A binder for this site faces a mixed chemical problem: it must cover nonpolar side chains on helices, accommodate the arginines beside them, and meet a loop with backbone groups available for hydrogen bonding. The target is a helix-turn-helix protein from Bacillaceae, possibly just one domain of it, and the binder is a nanobody.

Target sequence: MNVINISKGQAKTLSTIMALQRQGNVCPSYKELSVITGYNVRNVRKQVSDLVEKGVLIKYQMKLDNGRNAPNAYALSEKLRMAWEDSFKE

Starting nanobody: QVQLQESGGGLVQAGGSLRLSCAASGNTDSILVVGWYRQAPGKERELVAGILADGSTNYADSVKGRFTISRDNAKNTVYLQMNSLKPEDTAVYYCAVLPLSGRLNFGKFDYWGQGTQVTVSS

Structure prediction before any mutation:
């Protein structure tokens, strides 16, 4: 399956996550994403959740050295990579 | 909008190497995939190599082990290193981009360069 539908807000938030990873920030907070994208924190949280549910992103829960939660880490999903790999078989 | 400029093509003897470059300008933060396509005379364009935004790469079977795609984020440039070239690799090579958009269609790239000719003589 070579097509995945995402919303405009989901696309902008995903682009922001990927750009931050290229700059070395693999754990952007929802507030950081909110400031950059212009969407409020509630919208960003939902966009990320929807991207995870659609199988575009994987979210990893991160911990500080003291055991408290840190901002999540993100990666492109295996499902998305498989869809991209399938485009080469045609 | 993304604008693409290929370079590095030329004439090379069989067994030789070339490195193609694809310089991207414009809204490069929204790129999901950069792909290299080639089109030989009288044939359809074929996808030969691609690099995903997370750095993962893929190749057509016909070029695996010989071609390597890589990216220099600081220069917004993607490279295709072509080794062990064969006469059947002769084609115009195109750089293409799939942007992050509301519809992620891996079968249809939206932005294309003008192409660079690669000719491999026996």
């Amino acid at each position: 399956m070579n097509v995945i539908n995402i919303s405009k807000g989901q696309a902008k938030t995903l682009s922001t996550i990927m750009a931050l990873q290229r700059q070395g920030n693999v754990c952007p907070s929802y507030k950081e994403l909110s400031v950059i994208t212009g969407y409020n924190v509630r919208n960003v949280r939902k966009q990320v959740s929807d991207l995870v549910e659609k199988g575009v992103l994987i979210k990893y829960q991160m911990k500080l050295d003291n055991g408290r939660n840190a901002p999540n880490a993100y990666a492109l999903s295996e499902k998305l990579r498989m869809a991209w790999e399938d485009s080469f078989k045609e | 909008q993304v604008q693409l400029q290929e370079s590095g093509g030329g004439l090379v003897q069989a067994g030789g190497s070339l490195r193609l470059s694809c310089a991207a300008s414009g809204n490069t933060d929204s790129i999901l995939v950069v792909g290299w396509y080639r089109q030989a005379p009288g044939k359809e364009r074929e996808l030969v190599a691609g690099i995903l935004a997370d750095g993962s790469t893929n190749y057509a079977d016909s070029v695996k082990g010989r071609f390597t795609i890589s990216r220099d984020n600081a220069k917004n440039t993607v490279y295709l290193q072509m080794n062990s070239l064969k006469p059947e690799d002769t084609a115009v090579y195109y750089c293409a981009v799939l942007p992050l958009s509301g519809r992620l269609n891996f079968g249809k790239f939206d932005y294309w360069g003008q192409g660079t000719q690669v000719t491999v003589s026996s």

Every structure and binding effect here is a model's prediction, presumably a sensible estimate but never a measurement. Numbering runs sequentially along each chain and follows no antibody scheme.

The nanobody begins with all its binding loops, the CDRs, engaged. In CDR1, D29 pairs with target R22. In CDR2, L52 lies against target L76, L80, R81 and W84, while D54 pairs with target R81. CDR3 follows the target's N-terminal loop, bonding backbone to backbone. Each round makes swaps in the parent sequence, meaning the best nanobody so far.

## Round 1: D54 and S56

D54->S/S56->R is predicted to destabilize the complex. Binder D54 forms a salt bridge with target R81 and touches L76; serine gives up both and meets target M18 instead. The new arginine replaces a marginal contact with a positive charge close to target R81. Trading attraction for repulsion is a likely cause, although contacts also shift elsewhere. The parent sequence stays.

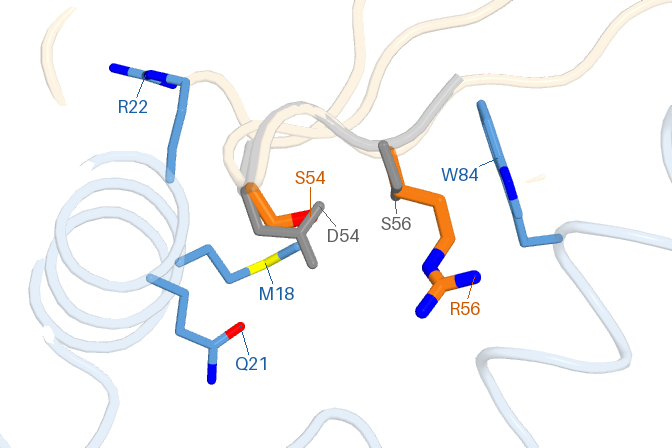
D54->S/S56->R near target M18, Q21, R22 and W84, with the old binder laid onto the new pose, old side chains in gray, new ones in orange and target residues in blue. These views use one predicted model apiece and draw its polar contacts as dashes; the discussion ignores those that don't recur across predictions.

## Round 2: D29 and V33

With D29->F/V33->P, computed binding goes down sharply. In the parent sequence, D29 engages target S15, A19 and R22, and V33 rests on target W84. Phenylalanine cannot form a salt bridge, and proline restricts the backbone, so either could be responsible. The variant has no reliable placement on the target, leaving its new contacts unknown.

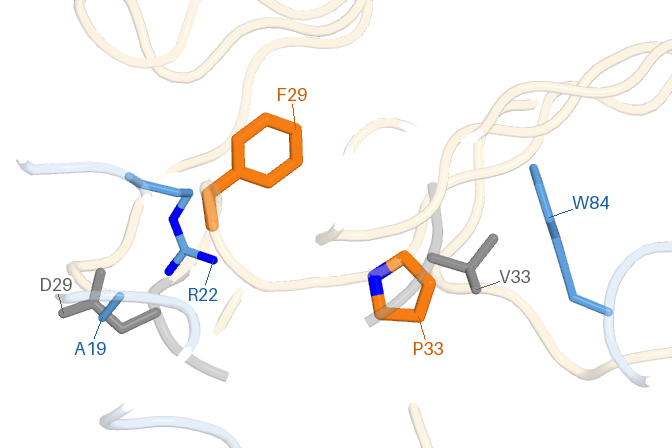
D29->F/V33->P laid onto the earlier design's pose, beside target A19, R22 and W84.

## Round 3: L100 and F106

Predicted binding is reduced by L100->E/F106->Y. Binder L100 covers target L14 and S15, while F106 sits among target N2, L80, A83 and W84. Both swaps bring polar groups to largely nonpolar surroundings, where shedding water may cost more than it returns. That inference rests on the old contacts, since the new pose is uncertain.

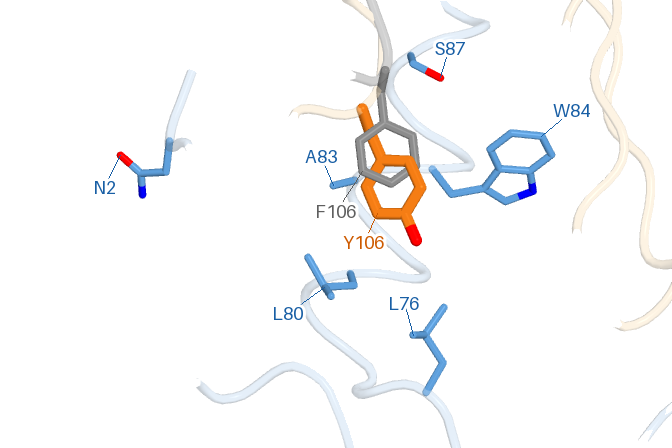
F106->Y with target N2, L80, A83 and W84.

## Round 4: D29 and G102

D29->W/G102->W is predicted to destabilize the complex severely. The first swap again removes the charge that pairs with target R22. The second puts the largest side chain where a glycine hydrogen-bonds to the backbone of target I6. Crowding at such a close approach is plausible, but no dependable pose emerges to show it.

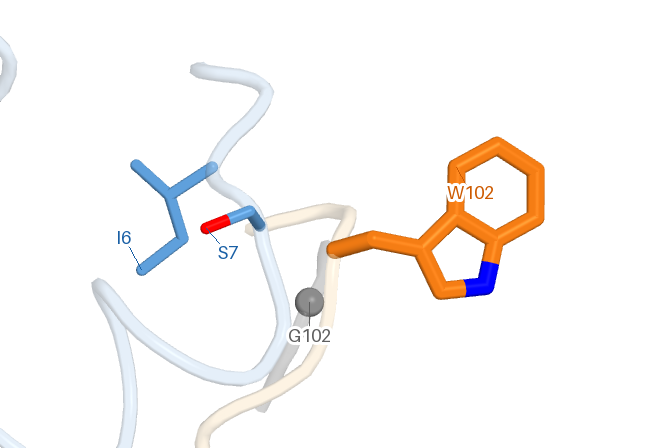
G102->W beside target I6 and S7.

## Round 5: T28 and S101

Computed binding goes down with T28->I/S101->T. Binder position 28 loses its faint contact with target R22, and position 101 still only grazes target I6 and A11. Elsewhere, backbone hydrogen bonds rearrange and binder D54 slips off target L76. The contacts at the swapped positions do not explain the loss well.

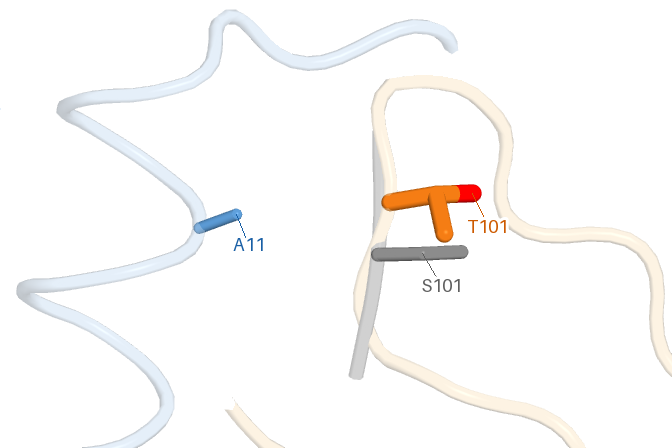
S101->T near target A11.

## Round 6: V33 and F106

After V33->L/F106->Q, predicted binding is greatly reduced. Both original residues touch target W84, and F106 also reaches target L80 and A83. Replacing its ring with a polar amide probably leaves that hydrophobic patch poorly covered, though the longer leucine may contribute. The model cannot place this variant with confidence, and the starting design remains the parent sequence.

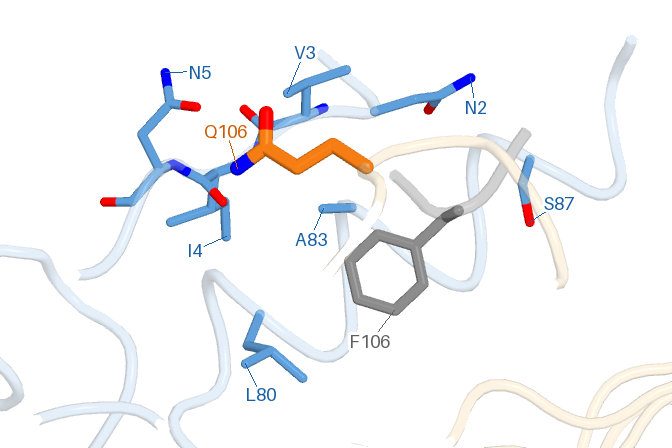
F106->Q laid onto the earlier design's pose, with target N2, L80, A83 and S87 among the residues drawn.

## Round 7: A53 and L100

A53->V/L100->I is predicted to stabilize the complex substantially. Binder V53 keeps alanine's contact with target M18 while offering more nonpolar surface. Binder I100 retains target L14 and S15 and adds A11. Isoleucine has the same atoms as leucine but branches nearer the backbone, so this swap changes shape rather than size.

Elsewhere, binder L104 reaches target V56, and F106 exchanges target N2 for M1. The hydrogen bonds from F106 to target N2 and from the D29 backbone to target R22 disappear, so neither seems essential. Snugger hydrophobic packing probably explains the gain, but the credit cannot be divided between the swaps. Both enter the parent sequence.

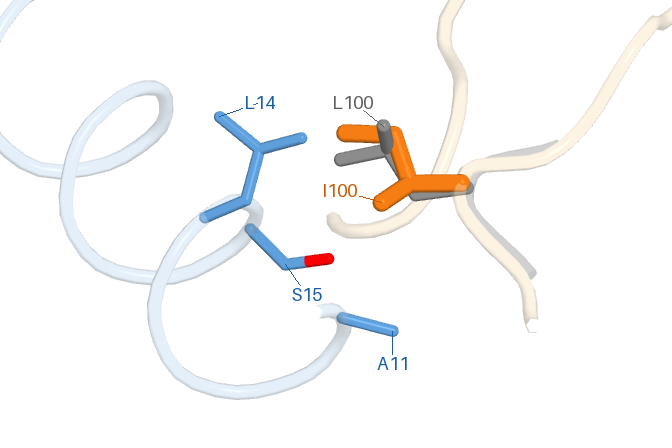
L100->I against target A11, L14 and S15.

## Round 8: I51 and L104

With I51->T/L104->R, computed binding goes down steeply. Binder I51 only skims target W84, whereas L104 bonds to the backbone of target I4 and lies against I6 and V56. A charged arginine may suit those neighbors poorly, and threonine could disturb the nanobody's own packing. With no trustworthy pose, neither explanation can be checked.

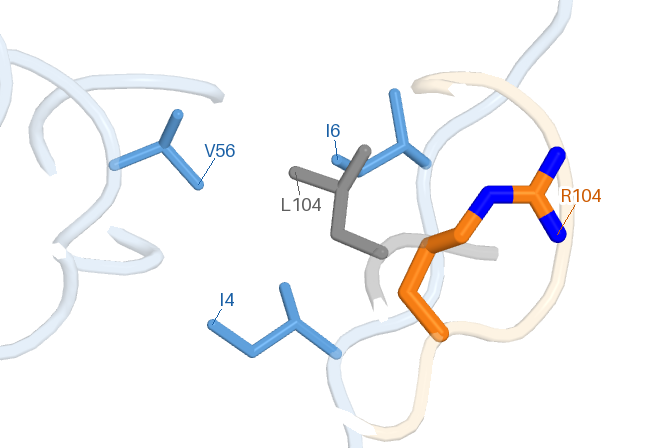
L104->R with target I4, I6 and V56.

## Round 9: L104 and F109

Predicted binding is improved by L104->I/F109->Y. Binder I104 preserves the backbone hydrogen bond to target I4, though it loses leucine's packing against I6 and V56. Binder F109 has no persistent target contact, but tyrosine, with its added hydroxyl, hydrogen-bonds to target W84. That bond is a possible source of the gain, as is a change in loop shape from isoleucine. Both swaps are carried forward.

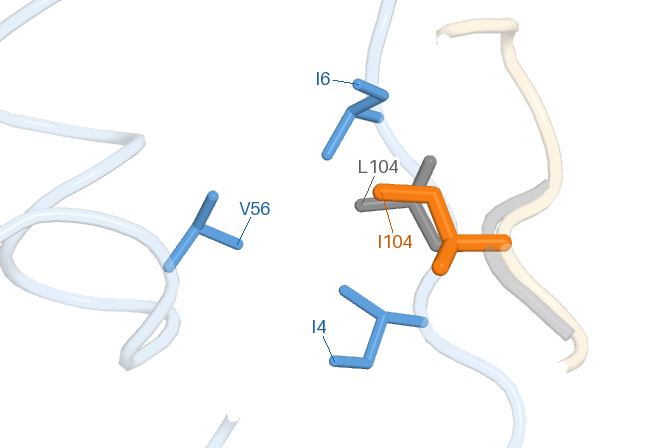
L104->I with target I4, I6 and V56.

## Round 10: D29 and N58

D29->G/N58->V is predicted to destabilize the complex. Glycine gives up the salt bridge to target R22 and the contact with A19. Valine still touches target W84, E85 and F88, but lacks the amide through which binder N58 now bonds to the backbone of target E85. Each swap removes a polar interaction, and either loss could matter.

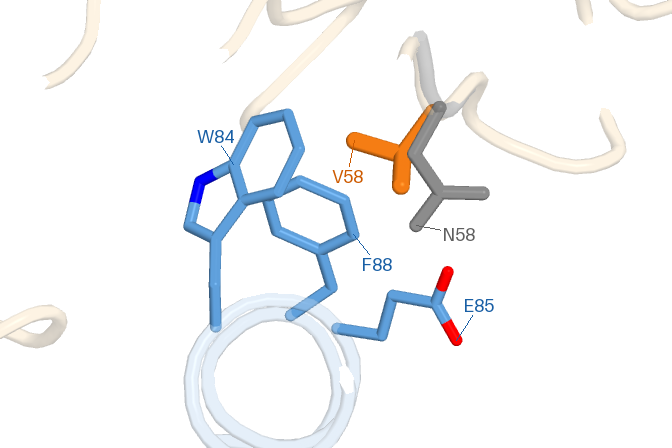
N58->V beside target W84, E85 and F88.

## Round 11: V33 and V53

Predicted binding is essentially unchanged by V33->I/V53->G. Binder I33 stays on target W84, while G53 nearly loses touch with target M18. Binder L52 gains target L80 and S56 bonds to target R81, but Y109 loses its bond to target W84. Gains may offset losses, so a neutral pair need not mean that each swap is neutral. The parent sequence is kept.

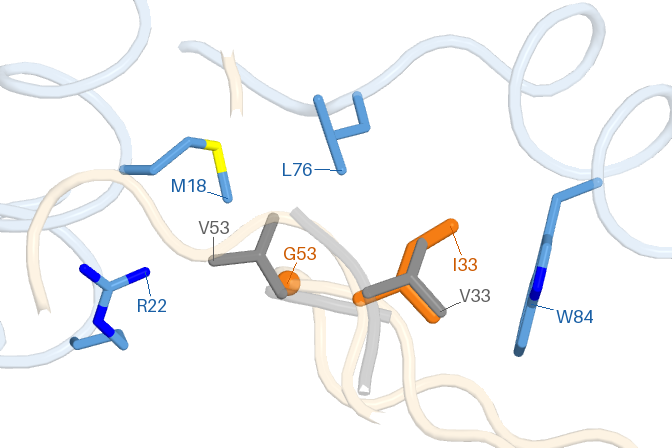
V33->I/V53->G with target M18, R22, L76 and W84.

## Round 12: L52 and Y59

Computed binding goes down after L52->F/Y59->K. Phenylalanine keeps leucine's contacts with target L76, R81 and W84 and adds L80, but binder D54 loses target L76. Position 59 only brushes target F88 with either side chain. The ring may crowd its neighbors, although lysine could share the blame. Touching more residues does not guarantee a better fit.

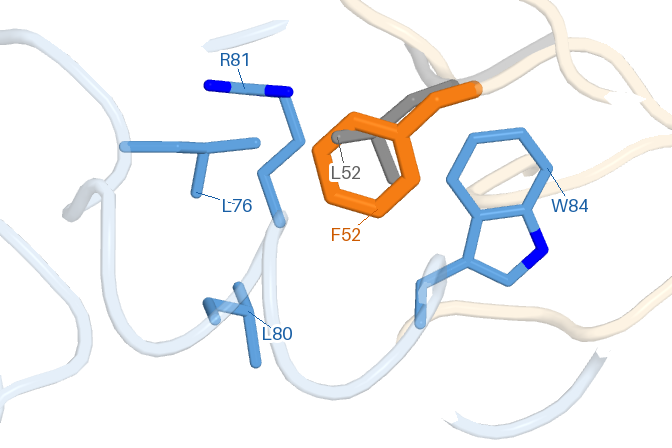
L52->F among target L76, L80, R81 and W84.

## Round 13: L52 and N105

L52->F/N105->E reduces predicted binding. Again the ring reaches target L80 while binder D54 leaves target L76. Binder E105 touches target V3 as asparagine does, and Y109 loses its hydrogen bond to target W84. Seeing the same shift with a different companion swap strengthens the suspicion against phenylalanine without isolating it.

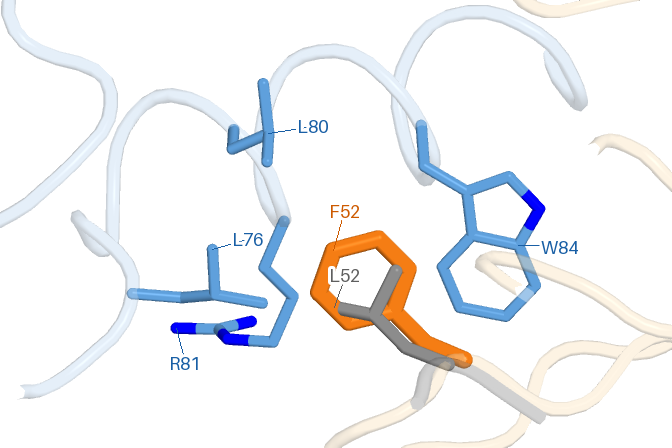
L52->F in this variant, with target L76, L80, R81 and W84.

## Round 14: S101 and R103

With S101->E/R103->I, computed binding holds about level. Binder E101 reaches target K8, where serine had only glancing contacts with I6 and A11. Position 103 moves from target V3 to N5. Among other shifts, binder N105 leaves target V3 and binder R71 approaches the like-charged target R22. These positions appear tolerant of quite different chemistry, but neither swap is retained.

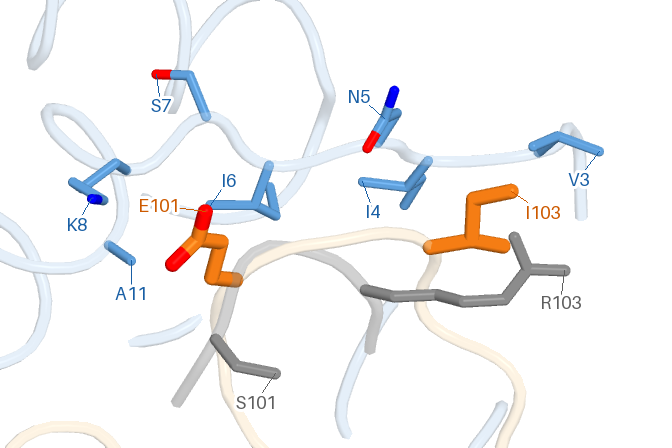
S101->E/R103->I alongside target V3, N5, I6, K8 and A11.

## Round 15: I100 and G102

I100->W/G102->L is predicted to destabilize the complex strongly. Tryptophan keeps target L14 but loses A11 and S15. Leucine lacks glycine's backbone hydrogen bond to target I6 and makes only light contact along that loop. Larger side chains yield less contact here, which suggests that their bulk holds CDR3 away from the surface.

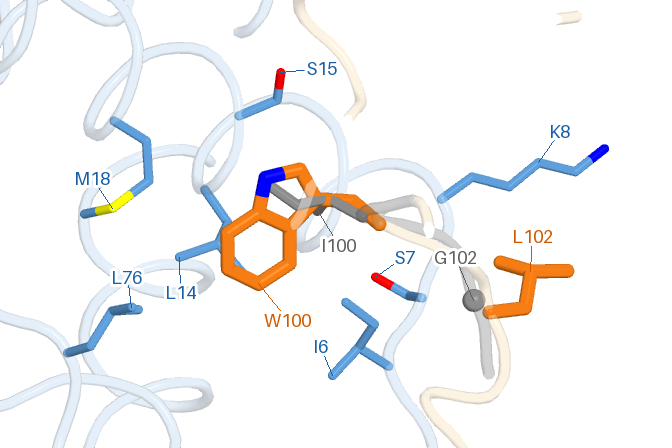
I100->W/G102->L near target I6, L14, S15 and M18.

## Round 16: G102 and Y109

Predicted binding is reduced with G102->Y/Y109->L. Binder Y102 keeps the backbone bond to target I6, so a large residue here does not necessarily break it. Binder L109 loses the hydrogen bond to target W84 and finds no lasting replacement. The cost could come from that loss, from giving up glycine's flexibility, or from both.

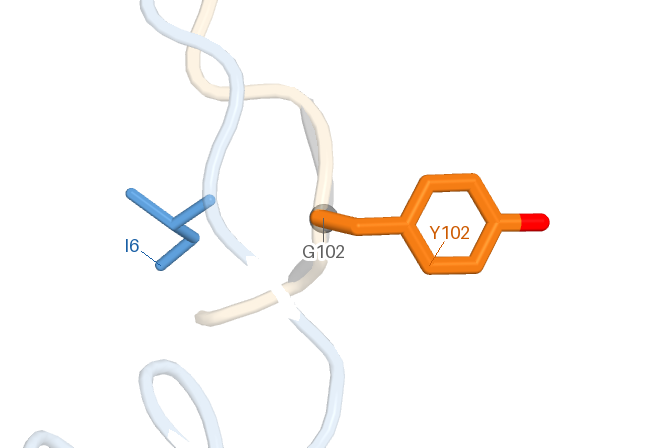
G102->Y next to target I6.

## Round 17: D29 and L52

For D29->Q/L52->Y, computed binding goes down. Glutamine still touches target A19 and bonds through its backbone to R22, but cannot supply the salt bridge. Tyrosine retains leucine's target partners, yet binder D54 loses target L76, just as it does with phenylalanine at 52. Lost charge and aromatic crowding are both plausible causes.

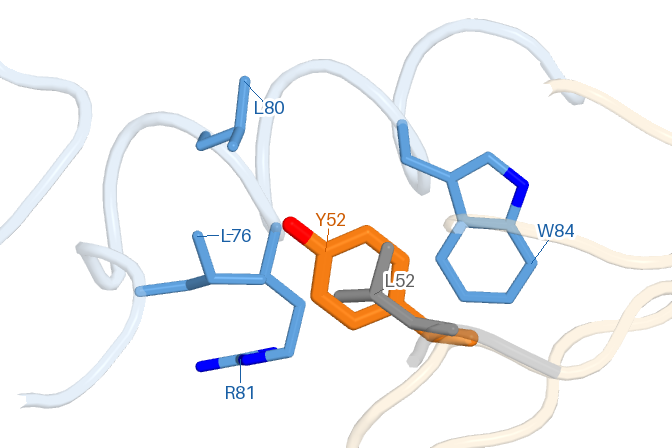
L52->Y among target L76, L80, R81 and W84.

## What the target wants

The best design comes from round 9 and carries A53->V/L100->I/L104->I/F109->Y. Its predicted binding is greatly improved over the start, and its interface is modelled with confidence.

Final nanobody: QVQLQESGGGLVQAGGSLRLSCAASGNTDSILVVGWYRQAPGKERELVAGILVDGSTNYADSVKGRFTISRDNAKNTVYLQMNSLKPEDTAVYYCAVLPISGRINFGKYDYWGQGTQVTVSS

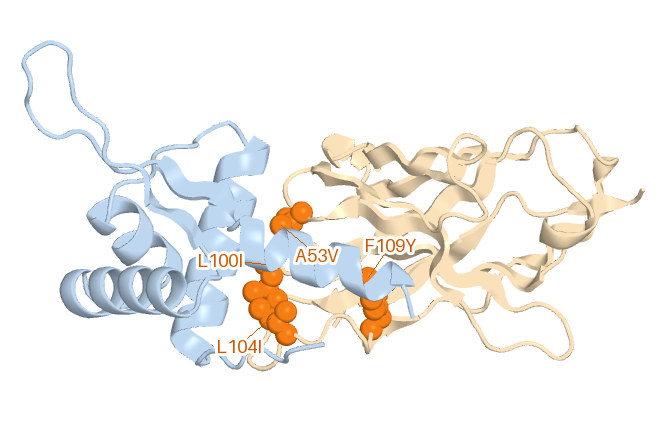
The whole final complex, with the target pale blue, the binder pale orange and side chains that differ from the start as orange spheres.

Because the swaps come in pairs, preferences at single positions remain inferences. On the helices, the predictions favor compact hydrophobic side chains: binder I100 against target A11, L14 and S15, V53 against target M18, and L52 against target L76, R81 and W84. Valine or isoleucine at binder position 33 suits target W84, and F106 provides a nonpolar ring for target M1, L80, A83 and W84.

Around this packing, the predictions favor aspartates at binder positions 29 and 54, facing target R22 and R81. Binder N58 and Y109 offer hydrogen bonds to the target's E85 backbone and W84, though the latter bond may be dispensable. Along the target's loop, a flexible G102 and an aliphatic residue at binder position 104 support backbone pairing with target I6 and I4, while binder positions 101 and 103 seem freer to vary.

The predictions argue against removing either aspartate, placing positive charge near target R81, putting aromatic rings at binder position 52, adding much bulk at 100 or 102, and introducing polar or charged groups at 100, 104 or 106.